# A helical minibinder on the helix-and-strand face of a cytidylate kinase family protein

The target was a cytidylate kinase family protein from Eubacteriales, possibly one domain of a longer protein. The binder, a minibinder of 63 residues, covered a largely greasy surface where helices and strands meet. On the target's side, Y225, L303, L307 and F310 came from helices, L256, L261 and V295 from strands, and I227 from a loop. F259 added an aromatic face, and K258 and R293 put positive charge among these nonpolar residues.

Every structure and every binding outcome described here was computed by a structure prediction model; none was measured in an assay.

Target sequence: MAIITISRTCGSLGDELASYISSKLGCELITRQYALDNFFGELSEGTVARLNESAKFFVGNIPGKEMTFRDKLVNEIRMKAASSDNLVILGLGGCVILKGYPKAVHVRVTAAESTRIAATGSLYGIAADEAREVVAIGDRKHKKFVTTVFGADLTSPDLYDITVNTDRMSVEEAGTCVVELARRHDLRSKMSDSTKKNRSSDHQRREIVFKNPNEEEFARILDMYNIEWMYEPKTFPVEWDAEGNVTSALSPDFFLPKFNLYLELTTMDQKYVTRKNKKVRLVRELYPGTNVRIVYKKDFTDLASRLEQFGSAGDYDHD

Starting binder sequence: MTREERFRELFRLYIEYWLAKMANDGSPESEELIRRLYEQVEEAARALFPDDEDFRDFMATVR

Predicted complex (target, then binder):
């Protein structure tokens, strides 16, 4: 999971970095234009134009509502972050909106002024004096938006987990570092939540967001046969770097209390199977008394099919 | 119990047996649970499969 906010100086390649990470992860990129089209797309063209032109317009109320355009922006970004495995948010005060959100990593992208002027001049085919003015206006607009809408200082280092300088880093190098940081941050967050959930009633089951349809199907089958389960109750670190940072962990999909059994569901992907088998072995070695097993969907489907076959034969025979 | 209810109980016991075998850690508690569930599956299957051949065919798939 990688929820990444990107703030940048004009001409620092921050927009390029955001696009690179979004492509690498195959995830949504929330930009200003994305927000206008998708969060405010039902508004009149005149209203959308005002949102596009003026930060101050965001603090006004949506016509016919007590909520502001800022309130809607904040709510939409928070909902996207909560419902996404991977997400990139470029600008929009994302680092302020998701401040304190445990799964988010906040990134500032910058470079030396001369580098940013040169990059801007090259991008637009303009002379250095014109490029300098474009950079200055862009930086002022970025800062003014965050000040006007959120009352925050975009240049404050305290808003960010990492600052990337693209003077000497490529977009690909920076993107690799940021994605790796976000993945490590997510692993630490999951470990702090390792005791978070017990199996619950159907009401509490509706609050669980399964990662994929296979996990949801398995939970329904366990419910059908009244077998108690817990979803992702614990994360087991299994690999560390030389400095003691966790670099790999296993978060089993289910725990079955009656059987003292952790289950990891998987598809028949050979690459994933090899990696998961190694993690499961490491968990057993590092955490004595922990019983983790891999269940292939085919094995569970085959079991259910056999029970249906015998059930059909019995019903047909009327015995 | 109806025949459908008996099949549903057999399926529950069979799945619990399958999970207990998967969870087997070699402890006496684990081995005892597996043995008890197997006996419960066998008893439920006898009630559902009065023909000895059908019963044996089902029990062969349980192991």
């Amino acid at each position: 999971m990688a929820i990444i906010t990107i703030s940048r100086t004009c001409g620092s390649l921050g927009d390029e970095l955001a696009s690179y990470i979004s492509s690498k992860l195959g995830c949504e990129l929330i930009t200003r234009q994305y927000a206008l089209d998708n969060f405010f797309g039902e508004l009149s063209e005149g209203t959308v134009a005002r949102l596009n032109e003026s930060a101050k317009f965001f603090v006004g109320n949506i016509p016919g509502k007590e909520m502001t355009f800022r309130d809607k922006l904040v709510n939409e970004i928070r909902m996207k972050a909560a419902s996404s495995d991977n997400l990139v948010i470029l600008g929009l005060g994302g680092c302020v909106i998701l401040k304190g959100y445990p799964k988010a990593v906040h990134v500032r992208v910058t470079a030396a002024e001369s580098t940013r002027i040169a990059a801007t001049g090259s991008l637009y085919g303009i002379a250095a004096d014109e490029a300098r003015e474009v950079v200055a206006i862009g930086d002022r607009k970025h800062k003014k938006f965050v000040t006007t809408v959120f009352g925050a200082d975009l240049t404050s280092p305290d808003l960010y987990d990492i600052t990337v300088n693209t003077d000497r880093m490529s977009v690909e190098e920076a993107g690799t570092c940021v994605v790796e940081l976000a993945r490590r941050h997510d692993l630490r967050s999951k470990m702090s939540d390792s005791t978070k959930k017990n199996r619950s009633s159907d009401h509490q089951r509706r609050e669980i967001v399964f990662k994929n349809p296979n996990e949801e199907e398995f939970a329904r089958i366990l419910d059908m046969y009244n077998i108690e389960w817990m979803y992702e109750p614990k994360t087991f670190p299994v690999e560390w770097d030389a400095e003691g940072n966790v670099t790999s962990a296993l978060s089993p999909d289910f725990f079955l209390p009656k059987f003292n059994l952790y289950l990891e569901l998987t598809t028949m992907d050979q690459k994933y199977v090899t990696r998961k088998n190694k993690k499961v072995r490491l968990v057993r070695e590092l955490y004595p008394g922990t019983n983790v097993r891999i269940v292939y969907k085919k094995d569970f489907t085959d079991l259910a099919s056999r029970l249906e076959q015998f059930g059909s034969a019995g019903d047909y025979d009327h015995d | 119990m109806t025949r459908e209810e008996r099949f549903r109980e057999l399926f529950r016991l069979y799945i619990e047996y399958w999970l207990a075998k998967m969870a087997n850690d070699g402890s006496p508690e684990s081995e005892e649970l597996i043995r008890r569930l197997y006996e419960q599956v066998e008893e439920a299957a006898r009630a559902l499969f009065p023909d000895d051949e059908d019963f044996r065919d089902f029990m062969a798939t349980v192991r």

The binder's first helix did most of the work. Its F11, Y14, I15, W18 and L19 lay along the greasy surface, while E16 formed a salt bridge with the target's K258. Near the end of that helix, the backbones of M22, A23 and N24 hydrogen-bonded to the target's strands. F49, F58 and T61, further along the chain, met the target's F310. Below, "the parent" is always the best design so far.

## E16D

The E16D mutant was predicted to bind the target more weakly than the parent, so E16 stayed. In the parent, this first-helix residue paired with the target's K258 and lay against F259. The mutant's modelled placement was too uncertain to compare contacts. Aspartate keeps the negative charge on a shorter side chain, so a loss of reach is a plausible reason.

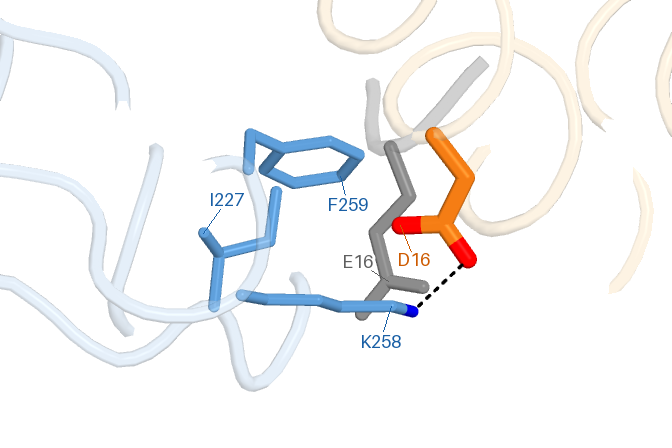
E16D in close-up, with the old side chain in gray, the new one in orange, and the target's I227, K258 and F259 in blue. The close-ups each come from a single predicted structure, whose polar contacts are dashed; the text goes by what most predictions agree on, which may be fewer bonds.

## R12W, D54K and F58T

R12W, D54K and F58T together were predicted to reduce affinity relative to the parent, and none was kept. R12 had rested on the target's Y225, with K258's like charge nearby. D54, in the third helix, had no steady contact, while F58 in the same helix lay against F310. The new interface could not be read reliably. Replacing F58 with small, polar threonine probably cost nonpolar contact, but the trio leaves each swap's share unknown.

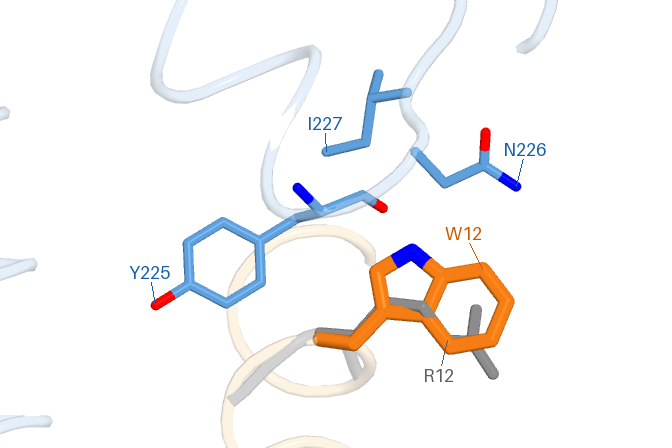
R12W laid onto the earlier design's pose, with the target's Y225, N226 and I227.

## R12E

When R12E was modelled alone, the complex was predicted to be destabilized, and the parent kept R12. The swap reversed the charge of a residue that touched Y225 and sat near the target's positive K258. Charge alone might have suggested a benefit. With no dependable placement for E12, the contacts do not explain the loss.

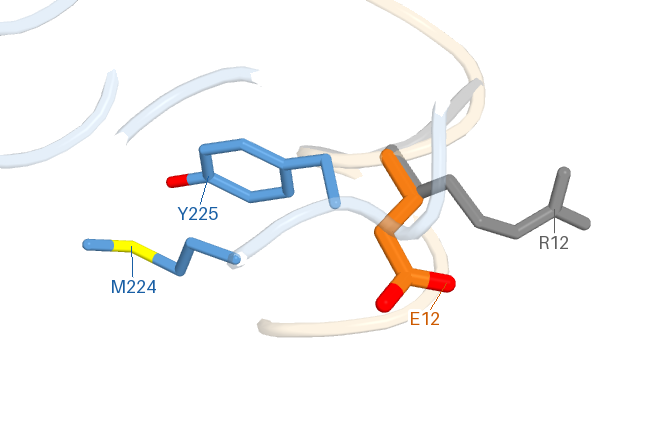
R12E laid onto the earlier design's pose, with the target's M224 and Y225.

## T61A

The predicted verdict on T61A was improved binding, and this mutant became the parent. T61, in the third helix, touched the target's F310, and A61 still did. Elsewhere, the binder's R3 gained a salt bridge with the target's D317, and W18 reached D299. Alanine drops threonine's hydroxyl, which may suit the aromatic F310 better.

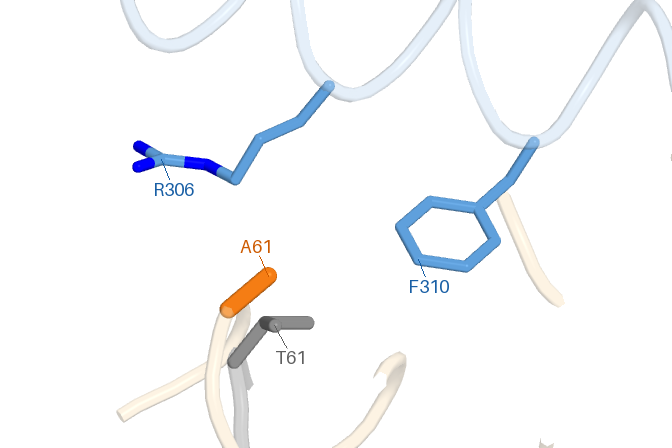
T61A in close-up, with the target's R306 and F310.

## F11W, R12V and A20V

The mutant carrying F11W, R12V and A20V was predicted to bind far more weakly than the parent, and it was dropped. F11 had sat among the target's Y225, L307, F310 and G311; R12 had touched Y225, and A20 had touched F259. The mutant's interface was not modelled with enough certainty to trace. Tryptophan's extra bulk may have been hard to fit at position 11, though the other two swaps could also have contributed.

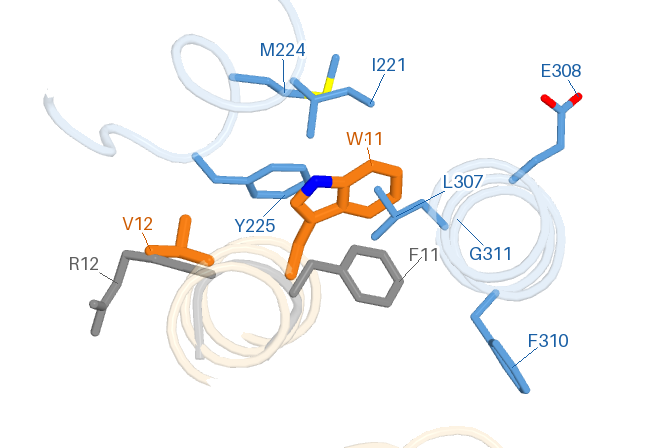
F11W and R12V laid onto the earlier design's pose, with the target's I221, M224, Y225, L307, E308, F310 and G311.

## F7Q, Y14W and D57A

Compared with the parent, the F7Q, Y14W and D57A mutant was predicted to have higher affinity, and all three swaps were carried forward. In the first helix, residue 7 moved its contact from the target's G314 to G311. Y14 had touched L303, R306 and L307 and hydrogen-bonded to R306; W14 gave up that bond and L303 but gained F310. Residue 57, in the third helix, only grazed F310 before and after.

R3 also lost its salt bridge with D317, so the gain came despite lost polar contacts. Tryptophan's broad aromatic surface against L307 and F310 may have helped, but the three swaps were not separated.

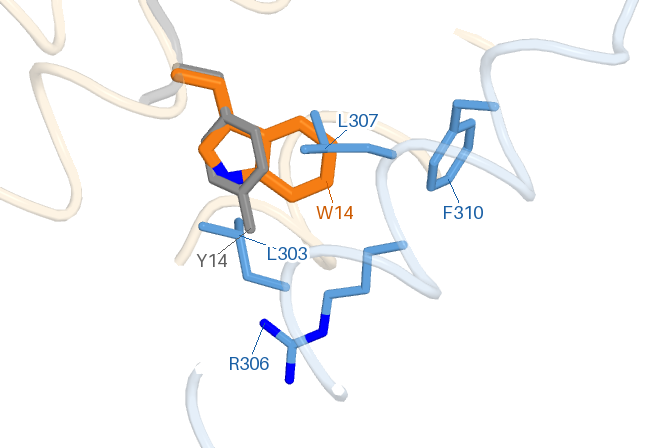
Y14W in close-up, with the target's L303, R306, L307 and F310.

## Q7T, W14Y and W18M

When Q7T, W14Y and W18M were modelled together, the complex was predicted to be strongly destabilized, so the parent was unchanged. The binder shifted on the target. T7 made only a slight contact with G311, Y14 kept just L303, and M18 exchanged D299 for F300 while holding L303.

F11 lost F310 and G311, and I15 lost L307. R3 gained a hydrogen bond to G314's backbone and A23 gained F259, evidently without compensating. Losing two tryptophans' aromatic surface is a likely contributor, though the trio cannot show which swap mattered most.

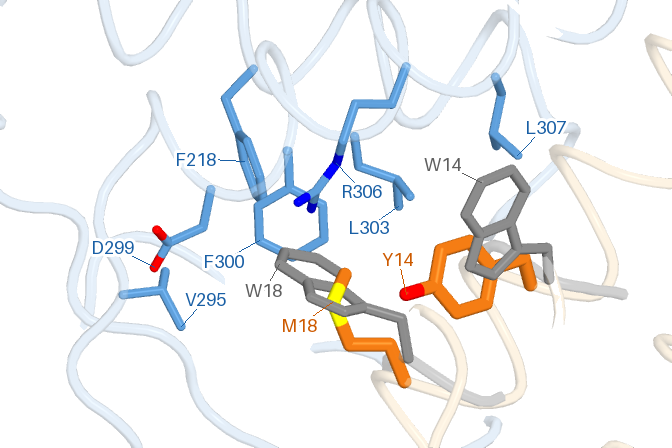
W18M and W14Y in close-up, with the target's F218, V295, D299, F300, L303, R306 and L307.

## E16P, L19H and A20T

For E16P, L19H and A20T, the predicted verdict was reduced binding, and the parent stood. E16 had touched I227, K258 and F259 and paired with K258; P16 kept only F259. L19 had covered I227, L256 and F259, whereas H19 met L261 instead. A20 had touched F259, and T20 had no lasting contact.

The whole binder adopted a different placement. Proline fits poorly inside a helix, which may have contributed, but the swaps were not tested apart.

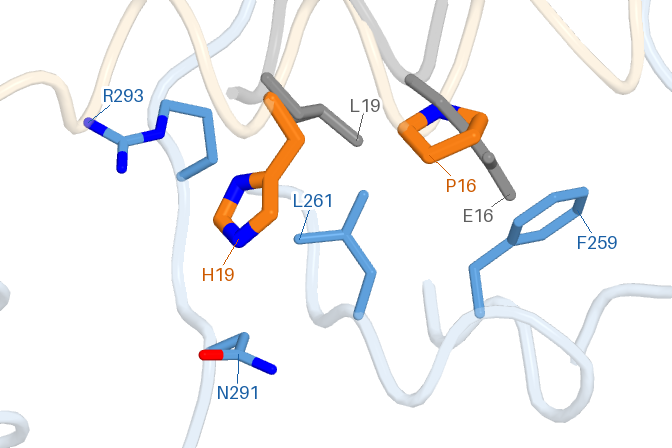
L19H and E16P, with the old binder laid onto the new pose and the target's F259, L261, N291 and R293 drawn.

## R12F, N24Y and L37F

The R12F, N24Y and L37F mutant was predicted to bind much more weakly than the parent, and it was not adopted. R12 had rested on Y225 near K258. N24, in the loop after the first helix, hydrogen-bonded through its backbone to R293, and L37 in the second helix only skimmed F259. The replacements had no trustworthy placement. Phenylalanine removes R12's long, charged side chain, which may matter, but this trio cannot establish it.

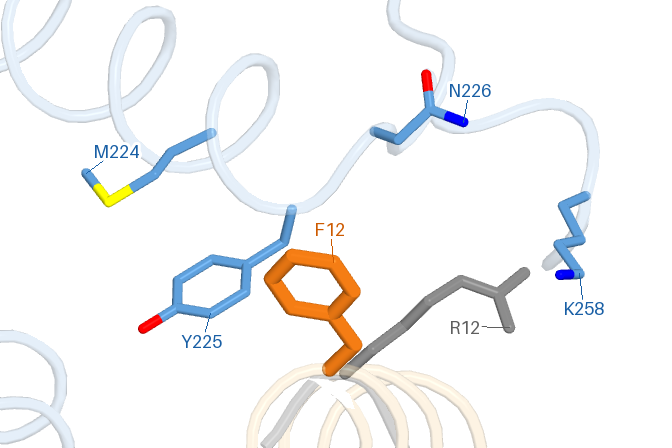
R12F in close-up, with the target's M224, Y225, N226 and K258.

## M22I

M22I was predicted to enhance affinity for the target compared with the parent, and it was carried forward. M22, near the end of the first helix, touched R293 and V295 while its backbone hydrogen-bonded to R293. I22 kept all of this. Nearby, the binder's W18 exchanged D299 for V295. That more nonpolar neighbor may suit tryptophan better, although position 22's own contacts do not explain the gain.

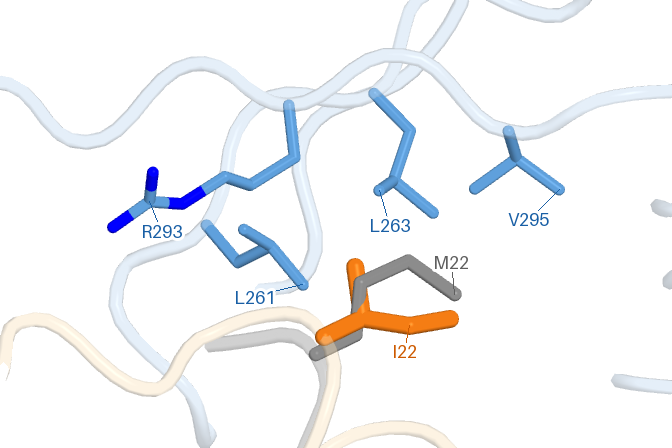
M22I in close-up, with the target's L261, L263, R293 and V295.

## L19M, F49H and A61G

With L19M, F49H and A61G modelled together, the complex was predicted to be greatly destabilized, and the parent was retained. M19 kept L256 and F259, lost I227, and gained F218 and L263. F49, in a loop, had lightly touched F310; H49 had no steady contact. G61 kept the backbone hydrogen bond to R306 but lost A61's contact with F310, and W18 regained D299. Reduced nonpolar cover over F310 is a plausible cause, with the individual effects unresolved.

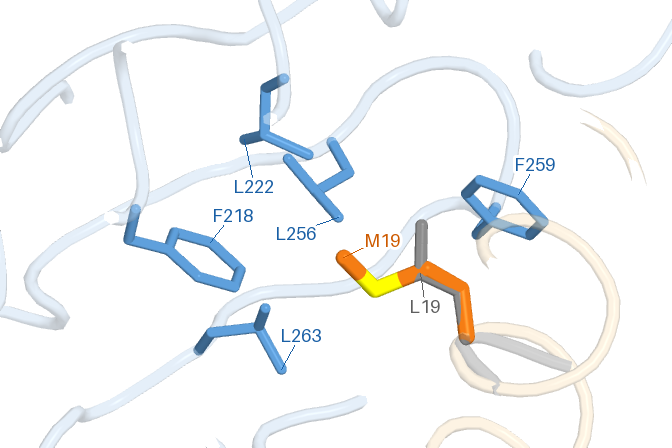
L19M, with the old binder laid onto the new pose and the target's F218, L222, L256, F259 and L263 drawn.

## F11W, L19E and F49K

The predicted verdict on F11W, L19E and F49K was much reduced binding, and the parent was kept. F11 had occupied the surface formed by Y225, L307, F310 and G311, L19 had covered I227, L256 and F259, and F49 had brushed F310. The new contacts were too uncertain to interpret. Putting a charged glutamate in L19's nonpolar surroundings was probably unfavorable, but the other swaps prevent a firm assignment.

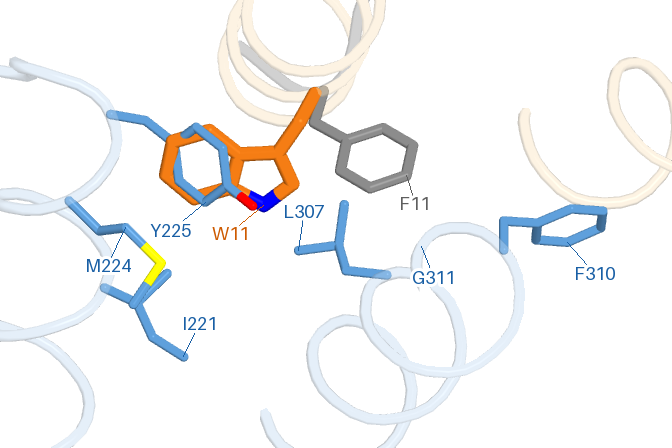
F11W laid onto the earlier design's pose, with the target's I221, M224, Y225, L307, F310 and G311.

## R8F, E16M and I34V

The R8F, E16M and I34V mutant was predicted to bind more strongly than the parent, and it became the new parent. R8, in the first helix, had touched Y225 and hydrogen-bonded through its side chain to M224's backbone. F8 instead covered L187, K190, M191, S194 and Y225. M16 kept E16's contacts with I227, K258 and F259 but not the salt bridge. Residue 34, in the second helix, had no steady contact either way.

The binder's E5 also gained a salt bridge with R188 and contact with M191, while M1 reached R184. F8's nonpolar ring against L187 and M191 may have helped, though the trio does not isolate it.

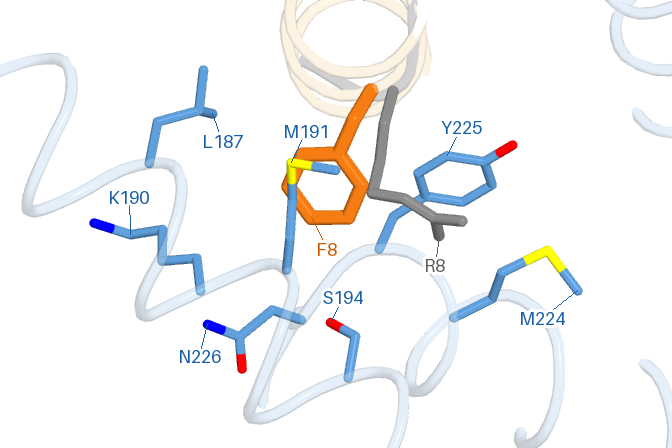
R8F, with the old binder laid onto the new pose and the target's L187, K190, M191, S194, M224, Y225 and N226 drawn.

## F11A

F11A was predicted to reduce affinity compared with the parent, which therefore kept F11. A11 still touched Y225 and F310 but lost L307 and G311. Q7, L10 and L48 gained contact with F310, yet E9 lost its salt bridge with R183, and R12 lost both K190 and its side chain's hydrogen bond to Y225's backbone. Alanine's much smaller nonpolar surface is a likely reason.

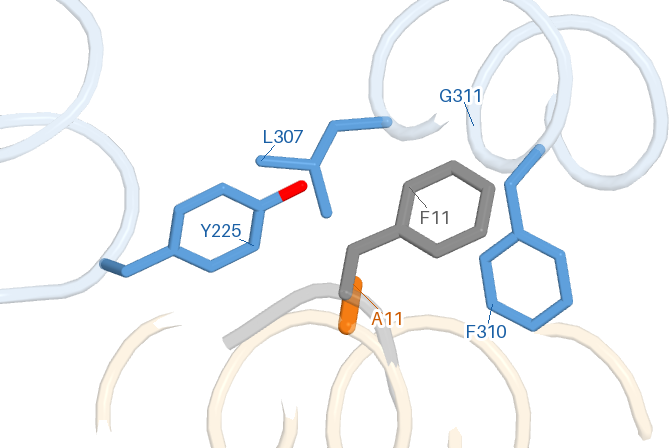
F11A in close-up, with the target's Y225, L307, F310 and G311.

## E5K, Q7E and F11M

When E5K, Q7E and F11M were modelled together, the complex was predicted to be destabilized, and the parent remained. K5 lost E5's salt bridge with R188 and its contact with M191. E7 still grazed F310 but no longer G311, while M11 kept Y225, L307 and F310 without G311. M1 lost R184, and F8 lost L187 and K190. Placing K5's positive charge near R188 was probably unhelpful, but the combined swaps leave the cause open.

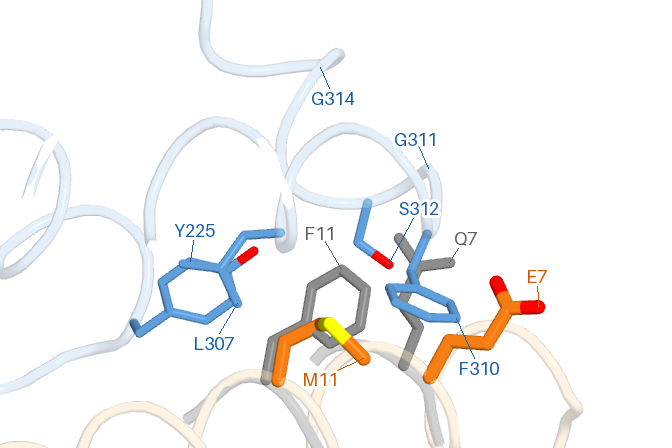
F11M and Q7E in close-up, with the target's Y225, L307, F310, G311, S312 and G314.

## The overall best design

The best design was the R8F, E16M and I34V mutant, which also carried T61A, F7Q, Y14W, D57A and M22I. Its predicted binding was far stronger than the starting design's.

Final binder sequence: MTREERQFELFRLWIMYWLAKIANDGSPESEELVRRLYEQVEEAARALFPDDEDFRAFMAAVR

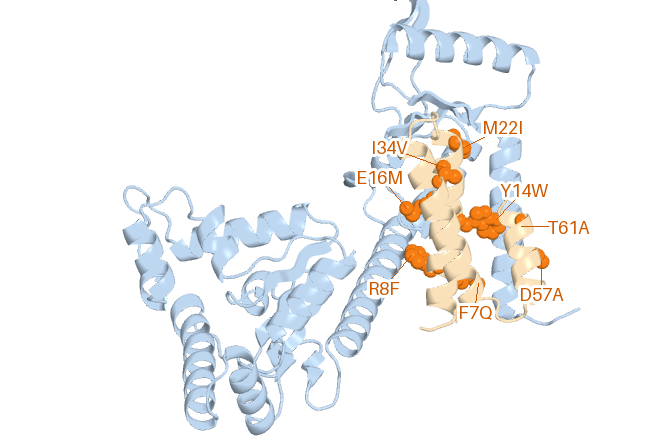
The whole final complex, with the target in pale blue, the binder in pale orange, and side chains changed from the start as orange spheres.

## What this target wants from a binder

The predictions favor a first helix with a broad nonpolar face. F11 is the best-tested position: alanine alone was worse, and tryptophan and methionine each appeared only in losing combinations. Phenylalanine is therefore the favored choice beside Y225, L307, F310 and G311. W14 and F8 arrived in winning trios, so large aromatics there look promising rather than proven. L19 is best left as leucine against I227, L256 and F259, since every combination that changed it lost.

Position 16 needs reach across F259: aspartate alone was worse, proline lost in a trio, and methionine came in with a winning one. R12 should stay, because every replacement tried was predicted worse, although only glutamate was tested alone. At the edge of the interface, negative E5 and E9 suit the target's R188 and R183.

Small, nonpolar A61 suits F310, and I22 suits the strand edge at R293 and V295; both gains came from single swaps. The main things to avoid are polar or charged residues in the greasy center, proline within the first helix, and loss of aromatic surface at W14 and W18, with the caution that most of these warnings come from combined swaps.